Client: The target is a YdhG-like domain-containing protein.

Target sequence: MTIQSYINHGEGAFKEQYTLLFNAIQSSIPDGFELVMQYNMPSFVVPLSLYPKGYRGDPTVPLPFISLGYQKHHIGFYHMGIYAQPEILSWFESSYQQSVPTKLNMGKSCIRFTKNTEIPIQLIQDLVAKITPDDWIEIYENS

Starting minibinder: ETALVREFRRVLERARGGDPDDLRRARRLYMQLDDDEFAQVERDLDDTFSEEGRPPLSMYIESPYMEEDDVDRILAQ

Folding the sequences together gives this model.
Amino acid sequence: MTIQSYINHGEGAFKEQYTLLFNAIQSSIPDGFELVMQYNMPSFVVPLSLYPKGYRGDPTVPLPFISLGYQKHHIGFYHMGIYAQPEILSWFESSYQQSVPTKLNMGKSCIRFTKNTEIPIQLIQDLVAKITPDDWIEIYENS
Amino acid sequence: ETALVREFRRVLERARGGDPDDLRRARRLYMQLDDDEFAQVERDLDDTFSEEGRPPLSMYIESPYMEEDDVDRILAQ
């Protein structure tokens, strides 16, 4: 399944939310990340050309950073680095509380957006822009 | 709490050990939950472990687009 085919597979409010989020992430993510199909969903990764060691020492698997998925009951936004940076996590949680009337639905590495959730697009863009590929490599290796 | 929610919670607790069959069963039950039932269990999924730089097991459980054999690929990564 191609990236565009995946995006178009959704329906209704979730397709609107997904498309809005995907465009926001793609326009804000620092240069050097590559968009691929990983985990059966659109994913932004550190390409093997930049990080040849690969994910968990596998030189055939690029280091994952962000994935965006249609899940059964929500849009899943997966950010692999947010919990590794306490300052970013604290800033994001505080900013979310100020921007959105509904509570943040967040697990480890995952933010869930249900169909009744207003998505703070600018805040997501600000989050996505904070970590470059070189930053993520350093965070990943030191964790 | 419905009988489905109760069964899902029981299977999810077993699945935290990473057993592929428990994960497949948890996913199959998850796909039967309606929105109200999902709202009851969403915090239980917050406790699904995740390692640094590794996607959470809830990514598999929550996805309608993964096949049952995809769990083996996620666990191998």

Consultant: Every structure and binding effect discussed here is predicted by computation, not measured in a laboratory.

Client: How does the binder fare with L33M and E62D?

Consultant: Leu33's backbone hydrogen-bonds to target His73, while Glu62 engages target Gln71, Lys72 and His74 and forms a salt bridge with Arg112. The mutant is inferior by the score. Met33 keeps the backbone bond. Asp62 gains a bond to target Tyr78 but loses His74 and Arg112, probably because it is one carbon shorter.

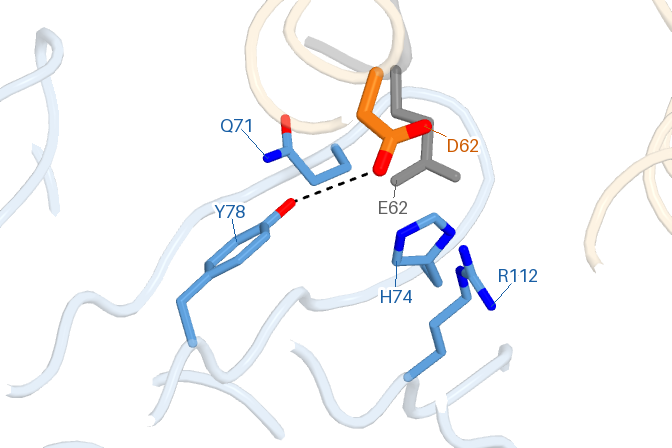
E62D, with the old side chain gray, the new one orange, and target Gln71, His74, Tyr78 and Arg112 blue. Throughout, dashed lines are the polar contacts of just the one model drawn; the text follows the consensus of the predictions, so the two can differ.

Client: What about R10E with E42Q?

Consultant: Arg10 has no lasting target contact, and Glu42 hydrogen-bonds to target Asn105. The score is about level with the parent's. Glu10 also stays clear of the target, and Gln42 keeps the bond, which an amide can make as well as an acid.

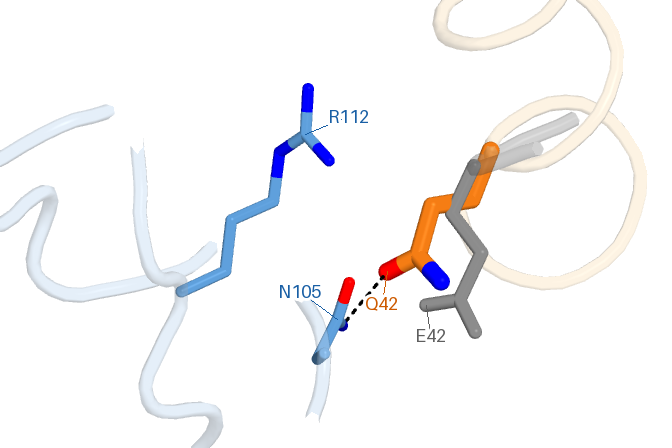
E42Q beside target Asn105 and Arg112.

Client: And D46S, R54W and M66F together?

Consultant: Asp46 pairs with target Arg112, the loop residue Arg54 sits near the like charge of target Arg56, and Met66 touches target Tyr39 and Asn40. The calculation favors this mutant, which becomes the parent. Trp54 nestles among target Tyr39, Tyr55, Pro64, Tyr78 and Met80, Ser46 hydrogen-bonds to Arg112, and Phe66 keeps Tyr39. Trading repulsion for a large ring in an aromatic pocket is the likely gain, though no replacement is isolated here.

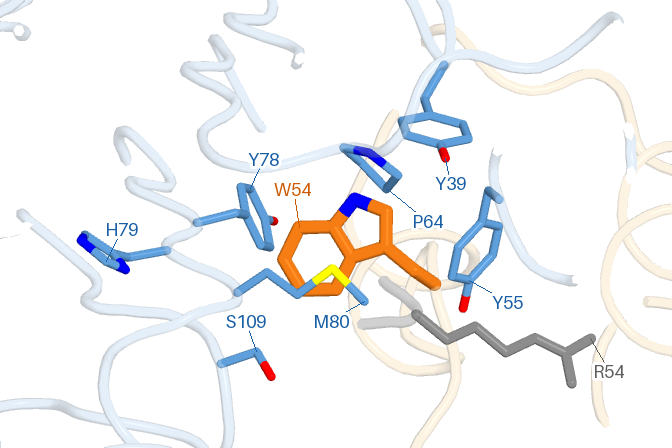
R54W among target Tyr39, Tyr55, Pro64, Tyr78 and Met80.

Client: What do Y30D, E42L and E52K do?

Consultant: Tyr30 rests on target Lys72 and His73, Glu42 bonds to target Asn105, and Glu52 grazes target Arg56 and Ser109. By the model, this mutant is far less likely to bind. It has no reliable placement on the target, so contacts cannot show which replacement is responsible.

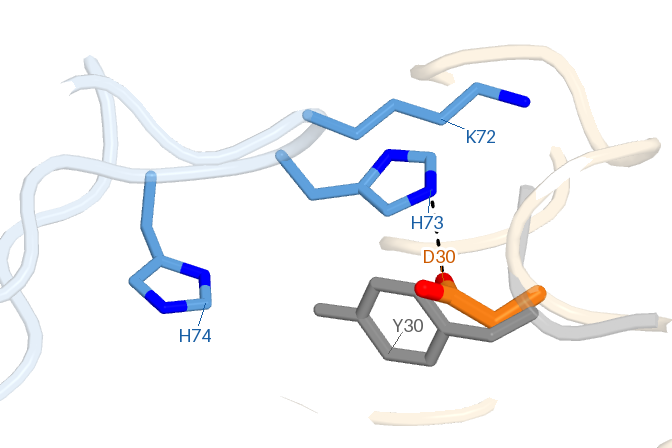
Y30D with target Lys72, His73 and His74.

Client: What happens with P64W alone?

Consultant: The binder's Pro64 lies in a loop against target Gln71. The replacement is disfavored by the calculation. Tryptophan keeps Gln71 and adds target Lys72, so lost contacts are not the explanation. Proline's rigid ring may help hold the loop in shape.

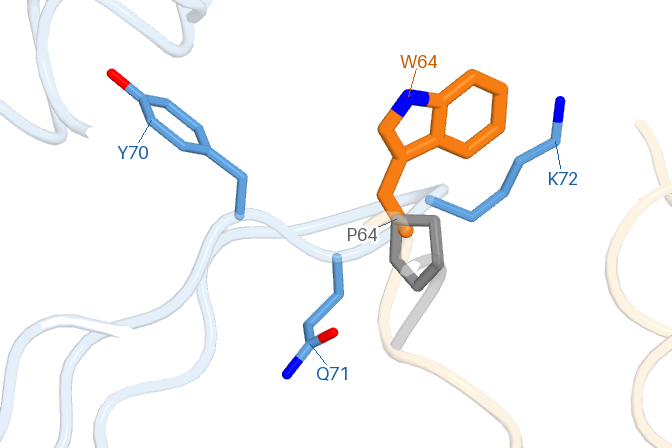
P64W near target Tyr70, Gln71 and Lys72.

Client: How about W54L, P56W and Q77D?

Consultant: Trp54 fills the aromatic pocket, Pro56 brushes target Tyr78 and Ser109, and Gln77's backbone bonds to target Arg56. This mutant is far inferior by the score. Asp77 keeps its bond, but Leu54 loses steady contact, and Trp56 takes over target Tyr39, Tyr55, Pro64 and Met80. A tryptophan presented from position 56 seems a poor substitute.

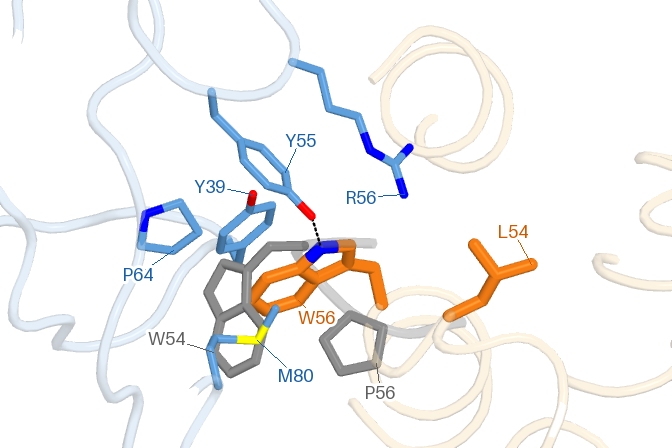
W54L and P56W, with the old binder laid onto the new pose, near target Tyr39, Tyr55, Pro64 and Met80.

Client: And F49L with E52R?

Consultant: Both loop residues touch the target only lightly, Phe49 at Lys108 and Glu52 at Arg56 and Ser109. The calculation strongly disfavors the pair, and no trustworthy pose emerges. An arginine near target Arg56 could be repelled, which would also fit the mutant containing E52K, but neither charge reversal comes alone.

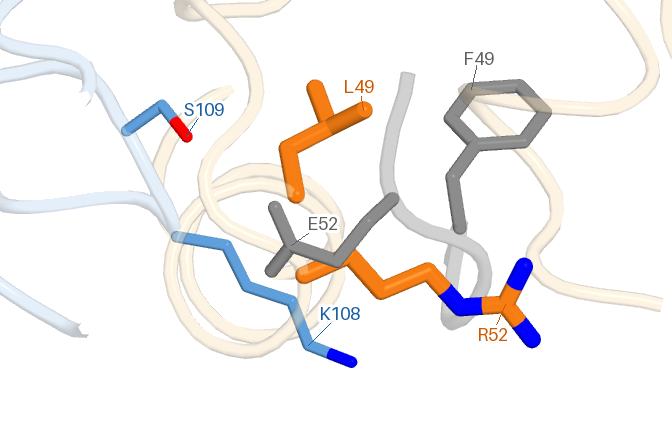
E52R and F49L, with the mutant laid onto the parent's pose, beside target Lys108 and Ser109.

Client: What comes of F38H and P64I?

Consultant: Phe38 lies against target His73 and His74, and binder Pro64 against target Gln71. The model rates this mutant less likely to bind. His38 retains only His73, Ile64 shifts to target Tyr70 and Lys72, and binder Ser63 loses a bond to Gln71. Either the smaller, more polar ring or a loosened loop could be responsible.

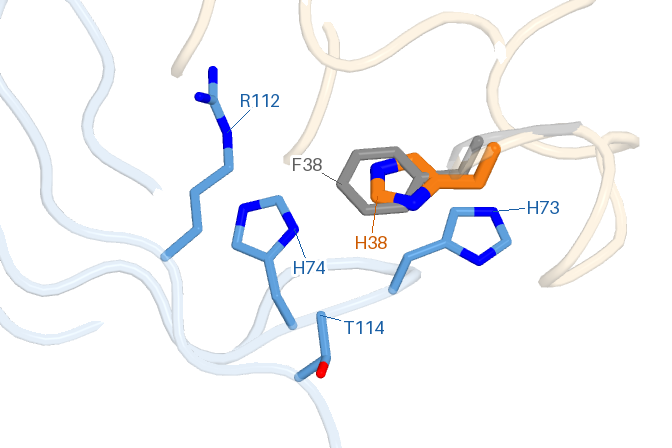
F38H with target His73, His74, Arg112 and Thr114.

Client: Suppose the replacements are F38Q, G53S and E62Y?

Consultant: Phe38 covers those same histidines, Gly53 skims target Tyr55 and Arg56, and Glu62 holds target Arg112 and the backbone of Lys72. By the score, the result is much inferior. Ser53 changes little, and Gln38 bonds to Lys72 and His73, but Tyr62 loses both the salt bridge and the backbone bond. Binder Tyr30 and Met31 also lose their packing, suggesting that this edge of the interface is dislodged.

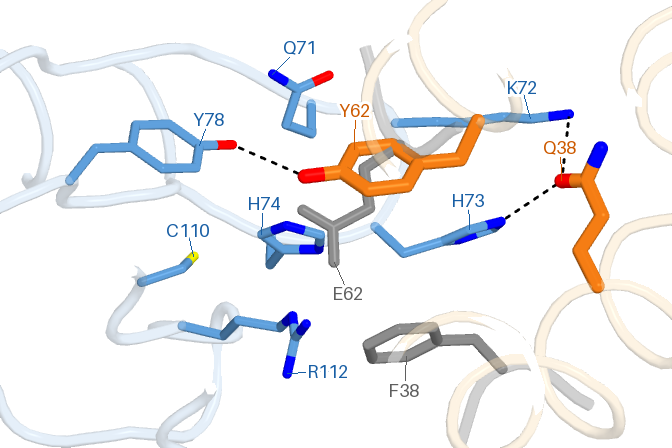
E62Y and F38Q among target Gln71, Lys72, His73, His74 and Arg112.

Client: What about D35E with F38Y?

Consultant: Asp35 hydrogen-bonds to target His73, next to where Phe38 meets His73 and His74. The calculation has no real preference, so the parent stays. Glu35 instead forms a salt bridge with target Lys115, and Tyr38 still leans on His73. These conservative replacements appear to exchange contacts of similar worth.

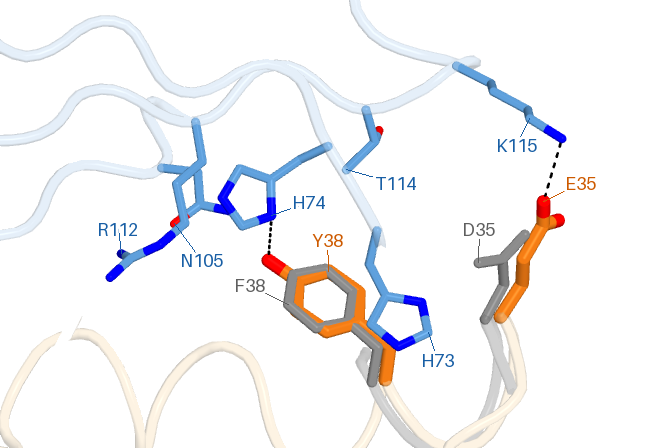
F38Y and D35E near target His73, His74 and Lys115.

Client: What does the reversion S46D do?

Consultant: Ser46, in the third helix, hydrogen-bonds to target Arg112. Aspartate is superior by the score and is carried forward. It restores the salt bridge, and binder Glu42 now pairs with Arg112 too, so negative charge seems to suit this spot. The earlier triple mutant probably gained in spite of D46S.

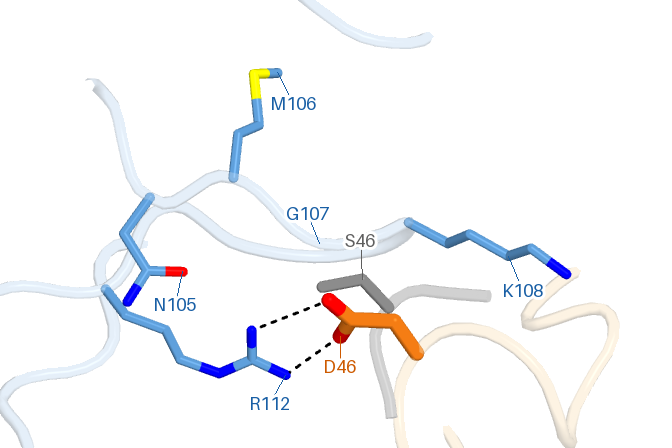
S46D with target Asn105, Gly107, Lys108 and Arg112.

Client: How does Y65N compare with that parent?

Consultant: Tyr65 sits against target Tyr6, His9 and Tyr70, bonding to His9 and, through its backbone, to target Asn40. The mutant is about as likely to bind, by the model, and is not kept. Asn65 preserves the backbone bond and hydrogen-bonds to Tyr6, which may offset losing the ring.

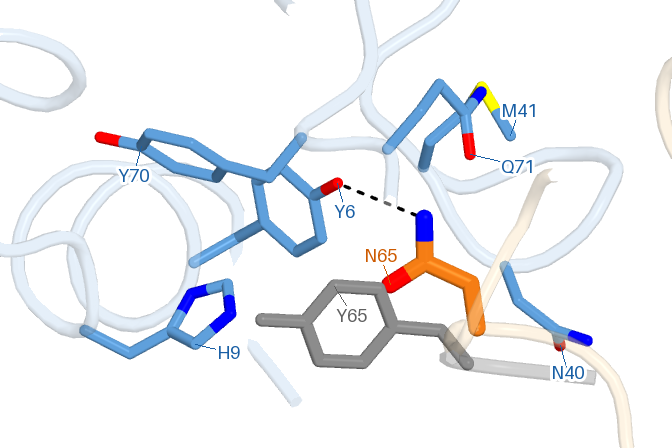
Y65N beside target Tyr6, His9, Asn40 and Tyr70.

Client: And W54P, E62N and Y65F?

Consultant: Trp54 occupies the pocket, Glu62 pairs with target Arg112, and Tyr65 meets target Tyr6, His9 and Tyr70. This combination is heavily disfavored by the calculation. Phe65 keeps the ring's packing, but Pro54 reaches only target Tyr39, Pro64 and Met80, and neutral Asn62 gives up the salt bridge. The underfilled pocket and missing charge are the likelier causes.

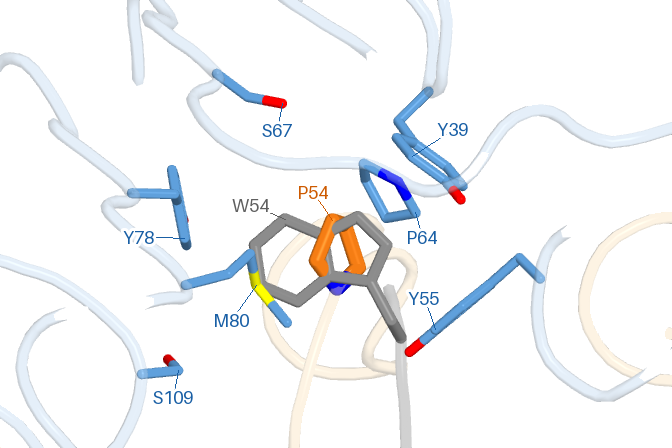
W54P among target Tyr39, Tyr55, Pro64, Tyr78 and Met80.

Client: What is the effect of F49A?

Consultant: In this parent, Phe49's backbone bonds to target Lys108. The model finds the mutant less likely to bind. Ala49 scarcely reaches Lys108, binder Glu51 loses its contact there, and binder Ser58 loses its bond to target Ser109. Since alanine has the same backbone groups, the ring may act by positioning the loop.

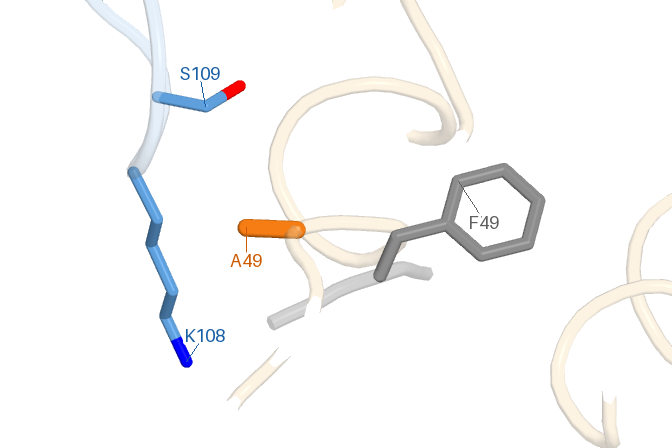
F49A, with the old binder laid onto the new pose, near target Lys108 and Ser109.

Client: How do L45Q and S63H fare?

Consultant: Leu45 only grazes target Arg112, whereas Ser63 bonds to target Gln71 through both backbone and side chain. The mutant is far inferior by the score. Gln45 remains peripheral, while His63 leaves Gln71 for target Tyr6, Asn40 and Met41. Those contacts apparently fail to compensate, though Gln45 could also disturb the binder's own packing.

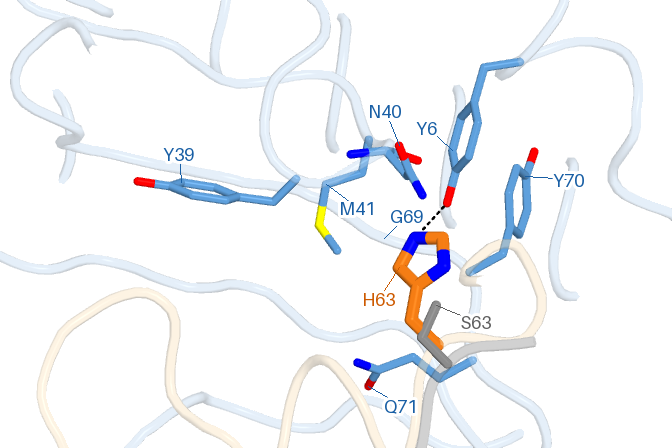
S63H with target Tyr6, Asn40, Met41 and Gln71.

Client: And S63L by itself?

Consultant: This replaces the same Gln71-bonding serine, and the calculation strongly disfavors it. Leu63 touches target Met41 but makes neither bond, and neighboring binder Glu62 loses its backbone pairing with target Lys72. Together with the histidine mutant, this suggests the position needs a side chain that is both small and polar.

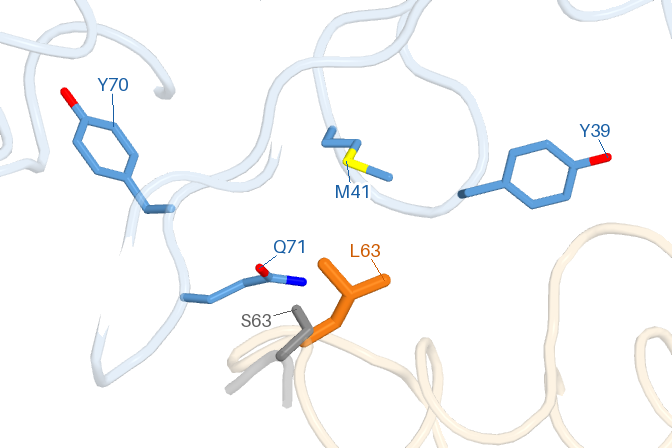
S63L near target Tyr39, Met41, Tyr70 and Gln71.

Client: What about E51L with W54L?

Consultant: Glu51 lies against target Lys108, and Trp54 sits in the pocket. By the model, binding is much less likely. Leu51 has no persistent contact, while Leu54 stays in the pocket but no longer presses against target Tyr55 or Ser67. Every mutant that removes Trp54 falls far behind, pointing to a need for its broad ring, although each carries other replacements.

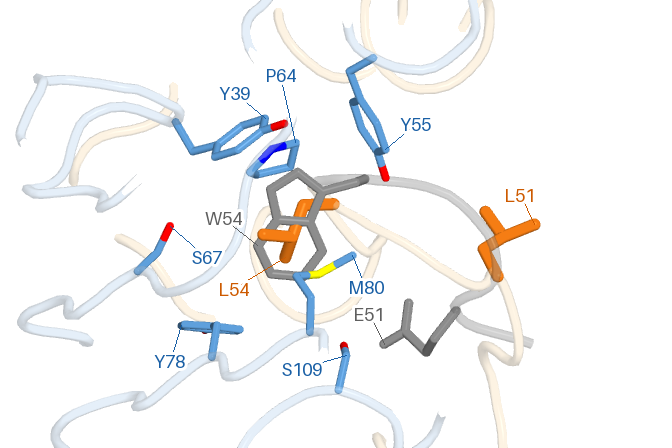
W54L and E51L with target Tyr39, Tyr55, Ser67, Tyr78 and Met80.

Client: What happens with M31R, E62T and Y65Q?

Consultant: Met31 touches and backbone-bonds to target Lys72, Glu62 holds target Lys72 and Arg112, and Tyr65 covers target Tyr6, His9 and Tyr70. The score ranks this mutant inferior. Arg31 hardly meets Lys72, Thr62 bonds only to target Gln71, and Gln65 keeps target Tyr6 and Asn40. Since position 65 tolerates asparagine, I suspect the lost salt bridge or the positive charge beside Lys72.

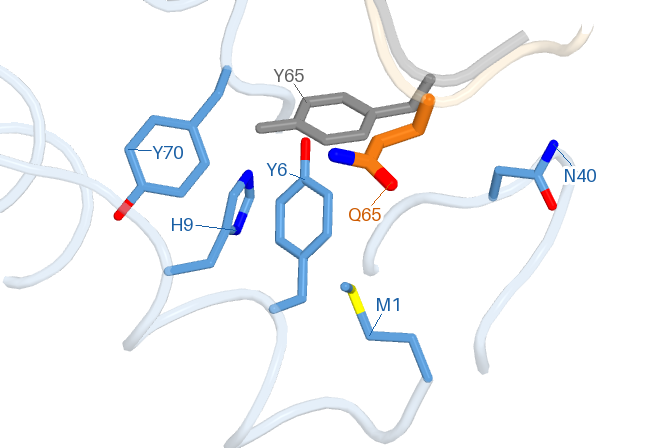
Y65Q beside target Tyr6, His9, Asn40 and Tyr70.

Client: And E42Q with S58L?

Consultant: Glu42 engages target Asn105 and Arg112, and Ser58, in the fourth helix, bonds to target Ser109. This mutant is favored by the calculation and becomes the parent. Gln42 keeps only Asn105, and Leu58 lightly touches target Gln71, Ser109, Cys110 and Arg112. Elsewhere, salt bridges form from binder Asp47 to target Lys108 and from binder Glu52 to target Arg56. The replaced residues' own contacts do not explain the gain, which may come from a small shift in seating.

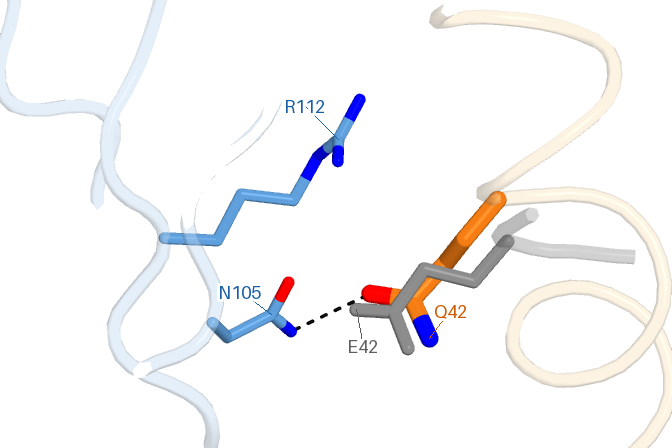
E42Q with target Asn105 and Arg112.

Client: Which design is best overall?

Consultant: It is this one: ETALVREFRRVLERARGGDPDDLRRARRLYMQLDDDEFAQVQRDLDDTFSEEGWPPLLMYIESPYFEEDDVDRILAQ

It carries E42Q, R54W, S58L and M66F, is far superior to the start by the score, and has a confidently predicted interface.

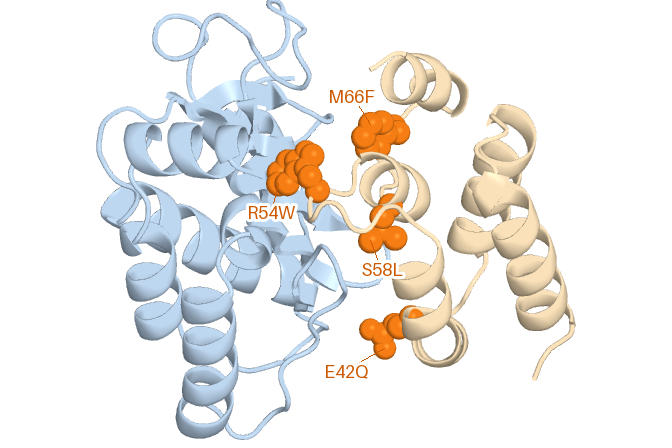
The whole final complex, with the target pale blue, the binder pale orange, and side chains that differ from the start as orange spheres.

Client: So what does this target want from a binder?

Consultant: The predictions favor tryptophan at binder position 54, filling the pocket of target Tyr39, Tyr55, Pro64, Tyr78 and Met80. They favor acids facing target Arg112, with aspartate at 46 and the longer glutamate at 62. Along target Gln71 and Lys72, they prefer a small hydrogen-bonding serine at 63 followed by proline at 64. Phenylalanine or tyrosine at 38 suits target His73, and Phe49 seems to support its loop. Position 42 accepts an acid or an amide for target Asn105, and 65 tolerates asparagine.

The single replacements argue against leucine at 63, tryptophan at 64 and alanine at 49. Less directly, the combined mutants warn against shrinking or relocating Trp54, losing the reach or charge of Glu62, and placing positive charge near target Arg56 or Lys72.